The starting design was a 122-residue nanobody modelled against a bacterial EndoU nuclease domain-containing protein, possibly a single domain of it. It lay across a helix and a neighbouring strand of the target, using framework residues as well as all three CDR loops. The structures and effects on binding described here were inferred by computation, and none was observed in an experiment.

Target sequence: MNPDRFHVTLTSVGRPTMHGWWDSESTARGKVTEWIGLSKGPGARVTLVDEETGTVLTTWPGEA

Starting nanobody, numbered sequentially rather than by an antibody scheme: QVQLQESGGGLVQPGGSLRLSCAASGFTVSTVGMYWVRQAPGEGREWVSVISEGGGNTYYADSVKGRFTIARDNVKNTLYLLMDSLKSDDTAVYYCAALVSTGGGGTYDPHWGQGTQVTVSS

Here is the predicted structure of the unmutated complex.
């Protein structure tokens, strides 16, 4: 496996989880926005993780 | 500090139109992705429209496509949702949201406004 540093996940109810890895944080942040706009139905969730540090950079929709 | 303030909600008849506004402070609206999200009574939050940073891409939920338009005014630092052909199913509290970094930790957390009520009454 040759994972790039920044990992975006889209989890949707009743759909396989989507994953993507990018080496650029700015590119990965753009993917977060794009994947939110492609998500379907309530309960969809998008996360961005820096796999080098283990830090969760973004959780959408996040805590209320 | 980041603040989002929605306005423009109200009571409207089916087939009517409204324009929602989201005044932003603490960041520039063109530099981040921004979102309109709604919550009907007893339901979870559902995104309805997304605009990418720079405005190159816009997205709409299938339930509002062709009826709603997301836009922004960079001079007023304000996001809009133009709603046409409103239906009773559009009744909800509408929230504006942005993924913004406000700390030195490098995270980009969702920031939400307080919401504005839209009621479509037959």
């Amino acid at each position: 496996m040759n994972p790039d540093r920044f990992h975006v996940t889209l989890t949707s109810v009743g759909r396989p989880t989507m994953h993507g890895w990018w080496d650029s944080e700015s590119t990965a942040r753009g993917k977060v926005t794009e994947w939110i706009g492609l998500s379907k139905g309530p309960g969809a969730r998008v996360t961005l993780v820096d796999e080098e540090t283990g830090t969760v950079l973004t959780t959408w929709p996040g805590e209320a | 500090q980041v603040q989002l303030q929605e306005s423009g909600g109200g009571l409207v008849q089916p087939g009517g139109s409204l324009r929602l506004s989201c005044a932003a402070s603490g960041f520039t609206v063109s530099t981040v992705g921004m979102y309109w999200v709604r919550q009907a009574p007893g339901e979870g939050r559902e995104w309805v429209s997304v605009i990418s940073e720079g405005g190159g891409n816009t997205y709409y939920a299938d339930s509002v496509k062709g009826r709603f338009t997301i836009a922004r005014d960079n001079v007023k630092n304000t996001l809009y949702l133009l709603m046409d052909s409103l239906k009773s199913d559009d009744t909800a509290v509408y929230y504006c949201a942005a993924l913004v970094s406000t700390g030195g930790g490098g995270t980009y957390d969702p920031h939400w406004g307080q919401g504005t009520q839209v009621t479509v009454s037959s």

The binder's Y35, V37, A97, L99, P110 and W112 gathered around the target's W60. Binder residues W47, V50 and Y59 covered the helix at G37, and the binder's D62 formed a salt bridge with the target's K40. From CDR3, Y108 reached the target's E25 and R29 while its backbone paired with the strand at L57. Each mutant was compared with its parent, the best design up to that point.

The mutation P110->Y replaced a CDR3 proline that rested against the target's W60. It was strongly disfavored by the calculation, and no reliable binding pose emerged. A compact proline both restrains a loop and fits into little space, so tyrosine may have loosened CDR3 or crowded the tryptophan.

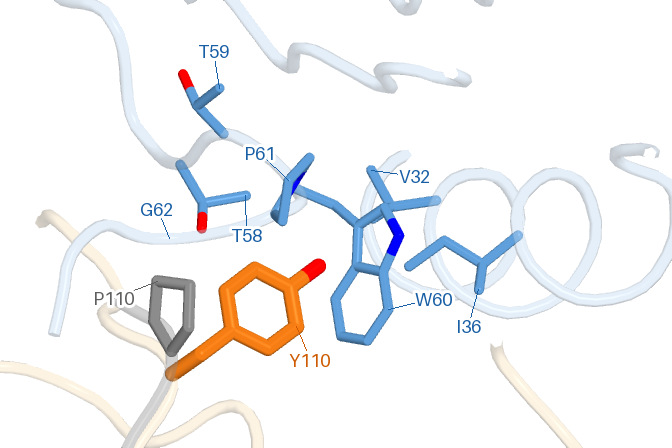
P110->Y, with the old side chain in gray, the new one in orange, and target residues including T59, W60 and P61 in blue. Each close-up shows one of several predicted models, with close polar atoms joined by dashes; the description keeps to bonds found in a majority of the models.

I51->S + Y59->W altered CDR2, where I51 had only grazed the target's T33 and Y59 had lain against E34, G37 and L38. Predicted affinity increased, and this mutant became the parent. S51 remained marginal, W59 covered E34 and G37, and the binder's Y108 gained a hydrogen bond to the target's R29. Glycine leaves a flat patch on a helix that could suit a broad indole ring, although this comparison alone could not divide the credit.

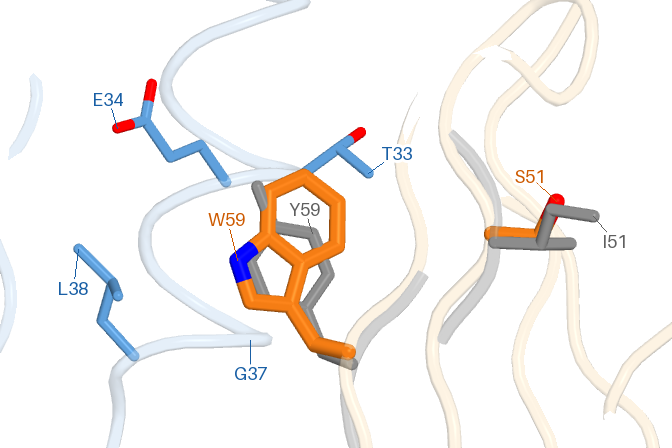
I51->S + Y59->W beside the target's T33, E34, G37 and L38.

W59->Y put tyrosine back in place of the ring covering the target's E34 and G37, while retaining S51. The mutant was predicted to bind worse, so W59 stayed. Tyrosine touched the same residues, which suggested that in this parent the larger ring made better use of the same patch.

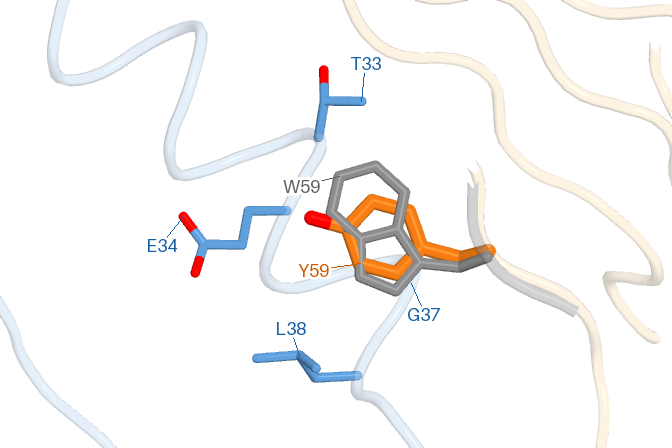
W59->Y with the target's T33, E34, G37 and L38.

In S52->Y + W59->L, a serine at the fringe of the target's T33 was enlarged, and the ring over E34 and G37 became a branched aliphatic group. By the model, this mutant was far less likely to bind, and its placement was uncertain. Either crowding at position 52 or loss of the flat ring could have been responsible.

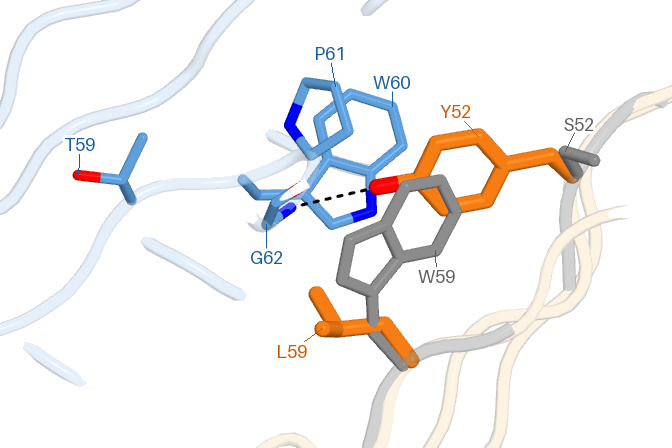
S52->Y + W59->L, with the old binder laid onto the new pose near the target's T59, W60, P61 and G62.

W59->R + Y108->Q exchanged two aromatic residues for flexible polar ones. W59 had covered the target's E34 and G37, while Y108 had lain against R29 and hydrogen-bonded to it, besides making backbone bonds to L57 and T58. Predicted affinity decreased sharply, with no dependable pose. Separate parts of the interface may have been weakened at once.

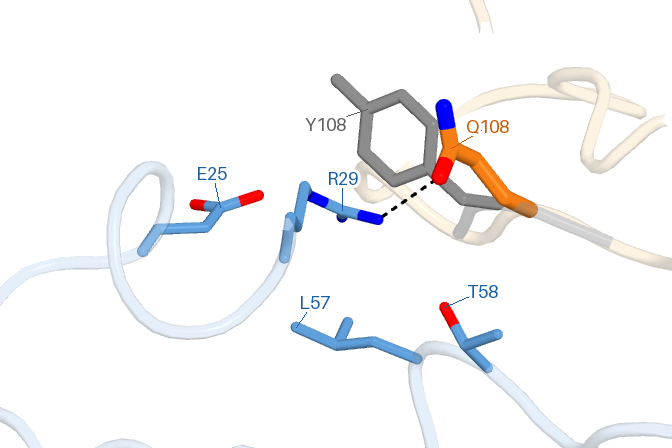
Y108->Q among the target's E25, R29, L57 and T58.

V50->A + L99->F shortened the side chain touching the target's G37 and enlarged the one touching T58 and W60. The pair underperformed badly in silico and could not be placed with confidence. Both positions remained hydrophobic, so shape was a plausible cause, through a gap over the helix, a collision beside W60, or both.

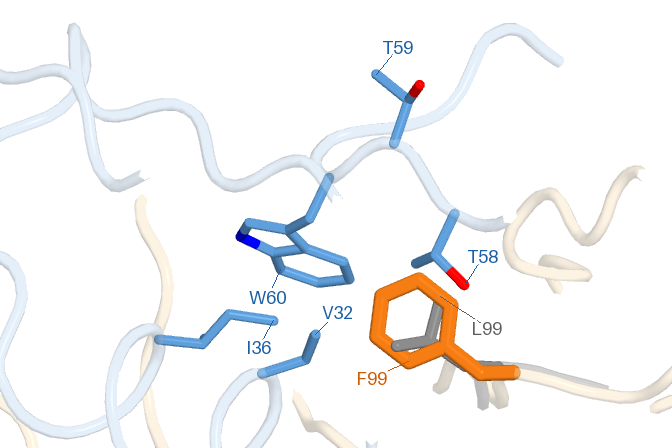
L99->F with the target's V32, I36, T58, T59 and W60.

Y108->I changed only the tyrosine that engaged the target's R29 through its side chain and L57 and T58 through its backbone. The calculation strongly disfavored it. Isoleucine preserved the backbone bonds and still touched R29, but the hydrogen bond to R29 disappeared, as did one from the binder's W47 to the backbone of the target's I36. Strand pairing was apparently not enough, and a flat ring with a polar tip probably suited this charged patch better.

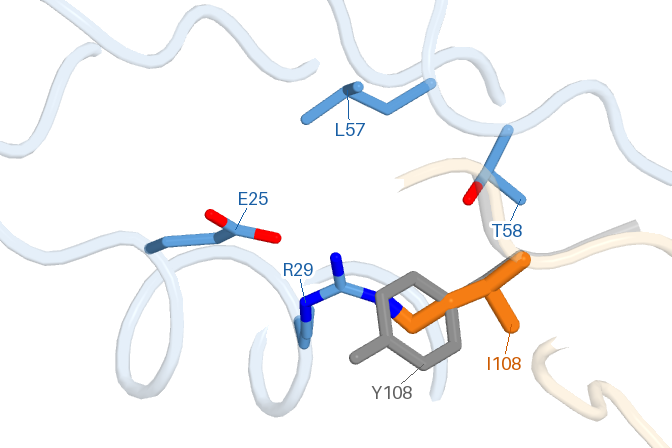
Y108->I beside the target's E25, R29, L57 and T58.

A97->M + G106->R lengthened two small CDR3 residues, an alanine in contact with the target's W60 and a glycine that skimmed E25 and L57. The mutant was predicted to bind far worse, and the model settled on no trustworthy arrangement. Methionine may have taken space needed by W60, or the loop may have depended on glycine's flexibility.

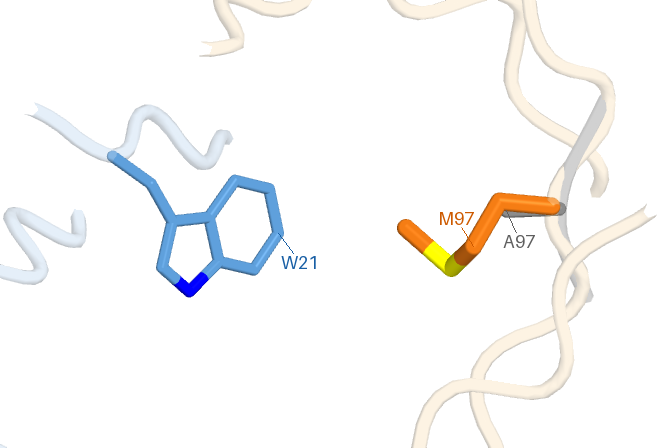
A97->M, with the old binder superimposed on the new pose near the target's W21.

L99->M made a conservative exchange at the leucine lying against the target's T58 and W60. Predicted affinity decreased. Methionine reached the same partners, so the contacts did not explain the loss. Its unbranched chain may have fitted less snugly or cost more to hold still.

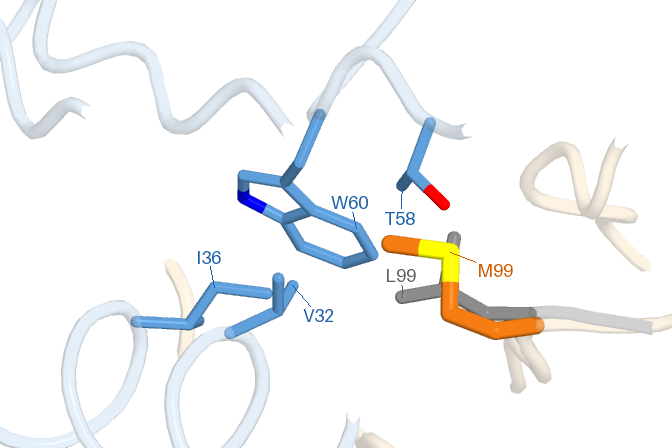
L99->M among the target's V32, I36, T58 and W60.

Y35->F removed the hydroxyl from a CDR1 tyrosine that hydrogen-bonded to the target's T33 and nestled among T33, I36 and W60. This mutant outperformed the parent in silico and took its place. The ring kept its packing partners without the hydrogen bond, and the binder's Y108 switched its side-chain bond from the target's R29 to E25. In such nonpolar surroundings, the bond to T33 may not have repaid the cost of stripping water from the hydroxyl.

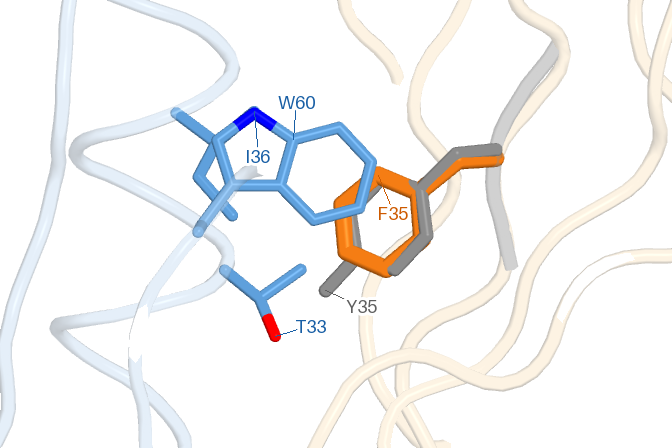
Y35->F against the target's T33, I36 and W60.

With F35 now present, W59->Y again replaced the indole over the target's E34 and G37. Predicted affinity was about unchanged, and the parent was retained. Tyrosine touched those residues and L38 too, while the binder's V50 lost contact with the target's T33. The earlier advantage of tryptophan therefore seemed to depend on the rest of the interface.

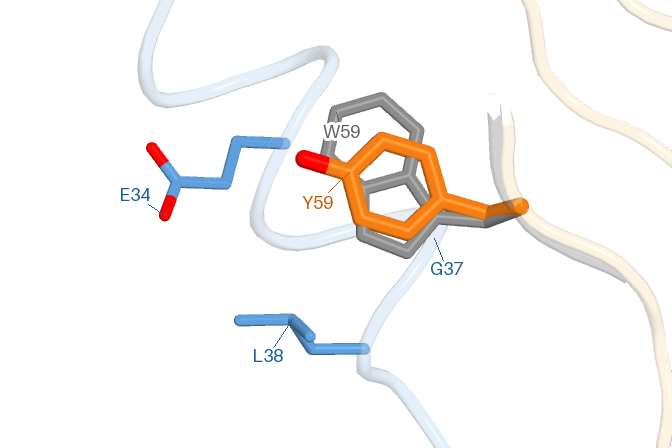
W59->Y beside the target's E34, G37 and L38.

L99->M was also made in the F35 parent, where leucine still met the target's T58 and W60. The mutant was less likely to bind, by the model. Once more methionine kept the same partners, and the agreement between two backgrounds pointed to a preference for leucine's shape.

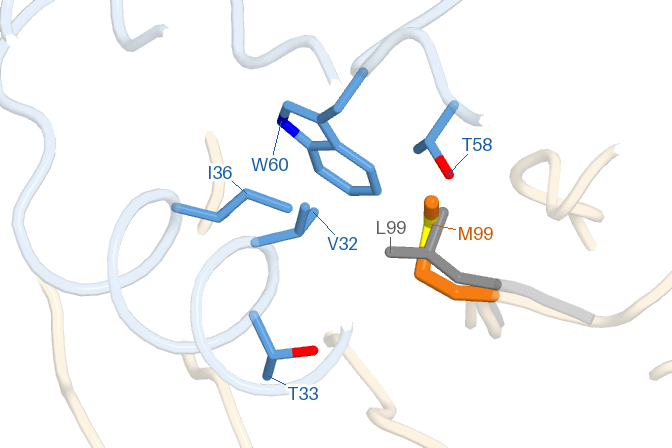
L99->M with the target's V32, T33, I36, T58 and W60.

F35->D + D109->E put a carboxylate in place of the ring among the target's T33, I36 and W60, and extended a CDR3 residue that only brushed L57, T58 and T59. The combination was heavily disfavored by the calculation and yielded no convincing pose. Burying a charge beside I36 and W60 seemed the likelier cause, but neither mutation was examined alone.

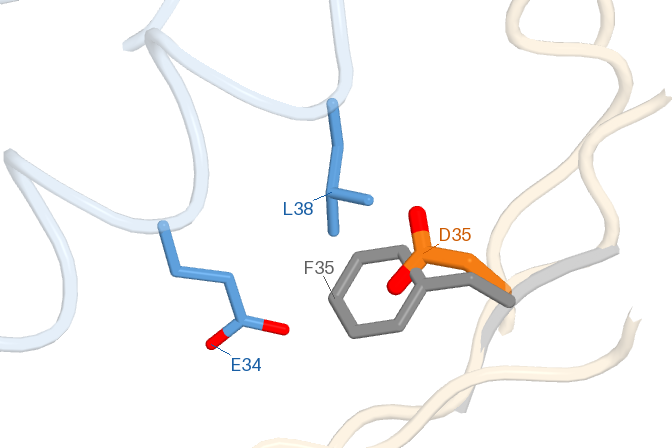
F35->D, with the old binder laid onto the new pose near the target's E34 and L38.

Y108->F deleted the hydroxyl of the tyrosine that now hydrogen-bonded to the target's E25 and leaned on E25 and R29. It was predicted to bind worse. Phenylalanine retained R29 and the backbone bonds to the strand but lost E25, and the binder's V50 parted from the target's T33. Unlike the hydroxyl at position 35, this one had charged partners within reach, which probably made it worth keeping.

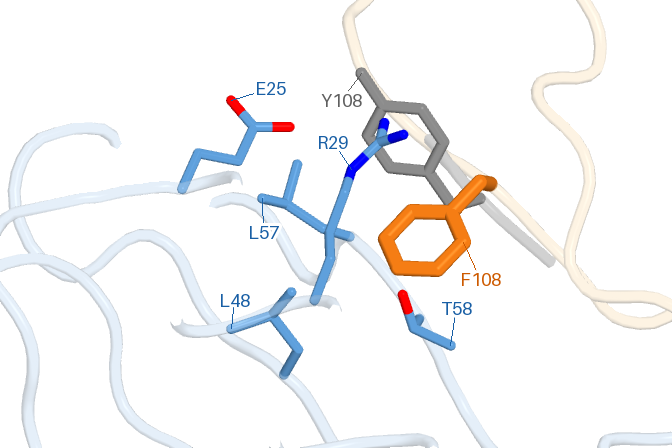
Y108->F with target residues including E25, R29, L57 and T58.

W59->K placed a positive charge where the indole had covered the target's E34 and G37. Predicted affinity decreased steeply. Lysine touched G37 and hydrogen-bonded to its backbone, but formed no salt bridge with E34, and the binder's V50 came away from G37. New contacts from the binder's P110 and W112 to the target's P61 did not compensate. This patch appeared to reward an aromatic face more than a complementary charge.

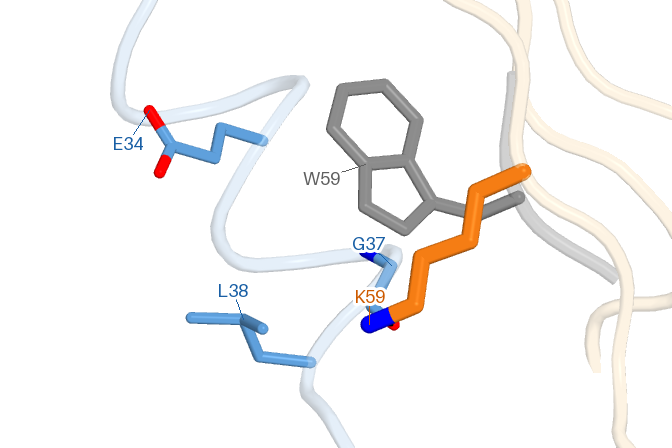
W59->K near the target's E34, G37 and L38.

L99->Y + Y108->E enlarged the leucine against the target's T58 and W60 and put an acid in place of the tyrosine linking E25 and R29 to the strand. The mutant underperformed by a wide margin in silico. Y99 met the target's R29, V32, I36 and T58 but not W60, and E108 found no stable partner. The binder's A97 and P110 also left W60, while its W47, V50 and S52 gained contacts on the helix. Bulk at position 99, repulsion from E25, or both may have shifted the nanobody.

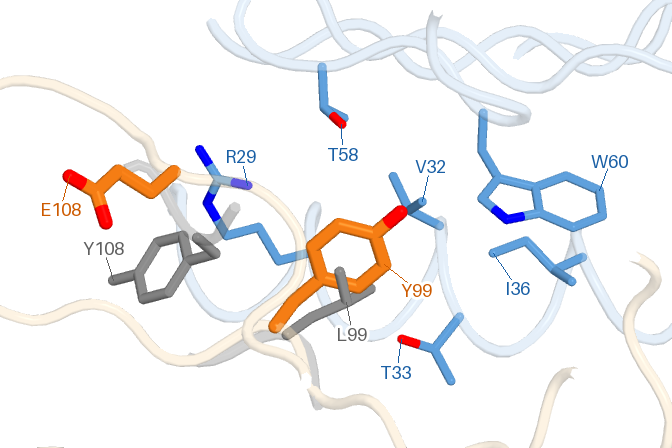
L99->Y + Y108->E, with the old binder overlaid on the new pose beside the target's R29, V32, T33, I36, T58 and W60.

The best design overall carried Y35->F + I51->S + Y59->W. It was predicted to bind far better than the starting nanobody, and its interface was modelled with confidence.

Final sequence: QVQLQESGGGLVQPGGSLRLSCAASGFTVSTVGMFWVRQAPGEGREWVSVSSEGGGNTWYADSVKGRFTIARDNVKNTLYLLMDSLKSDDTAVYYCAALVSTGGGGTYDPHWGQGTQVTVSS

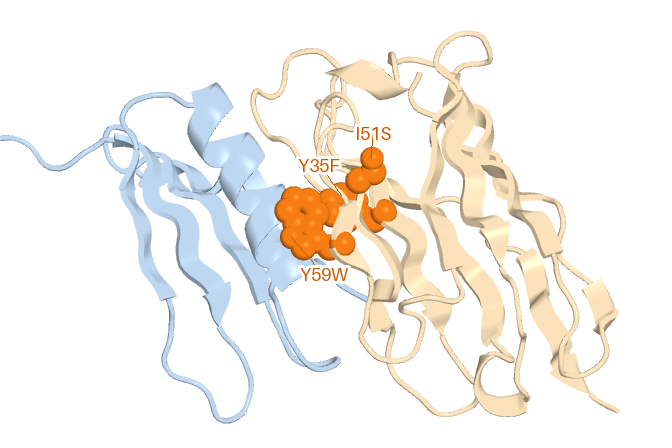
The whole final complex, with the target in pale blue, the binder in pale orange, and side chains that differ from the start as orange spheres.

The predictions favored a binder that enclosed the target's W60 in a close-fitting nonpolar pocket, built from F35, V37, A97, L99, P110 and W112. Phenylalanine was preferred to tyrosine at position 35, leucine to methionine at 99, and proline to tyrosine at 110. Over the target's E34 and G37, they favored an aromatic ring at binder position 59, with tryptophan matching or exceeding tyrosine. At binder position 108 they favored tyrosine, whose ring lay on the target's R29, whose hydroxyl reached E25, and whose backbone bonded to L57 and T58. The binder's V37, W47, D62 and W112 supplied framework contacts but were never varied, and S51 had no demonstrated benefit of its own.

The changes to avoid, by the model, were loss of the ring at 59, loss of the ring or hydroxyl at 108, and extra bulk around the target's W60. The case against bulk at binder positions 97 and 99, and against a charge at 35, was less certain because it rested on paired mutations.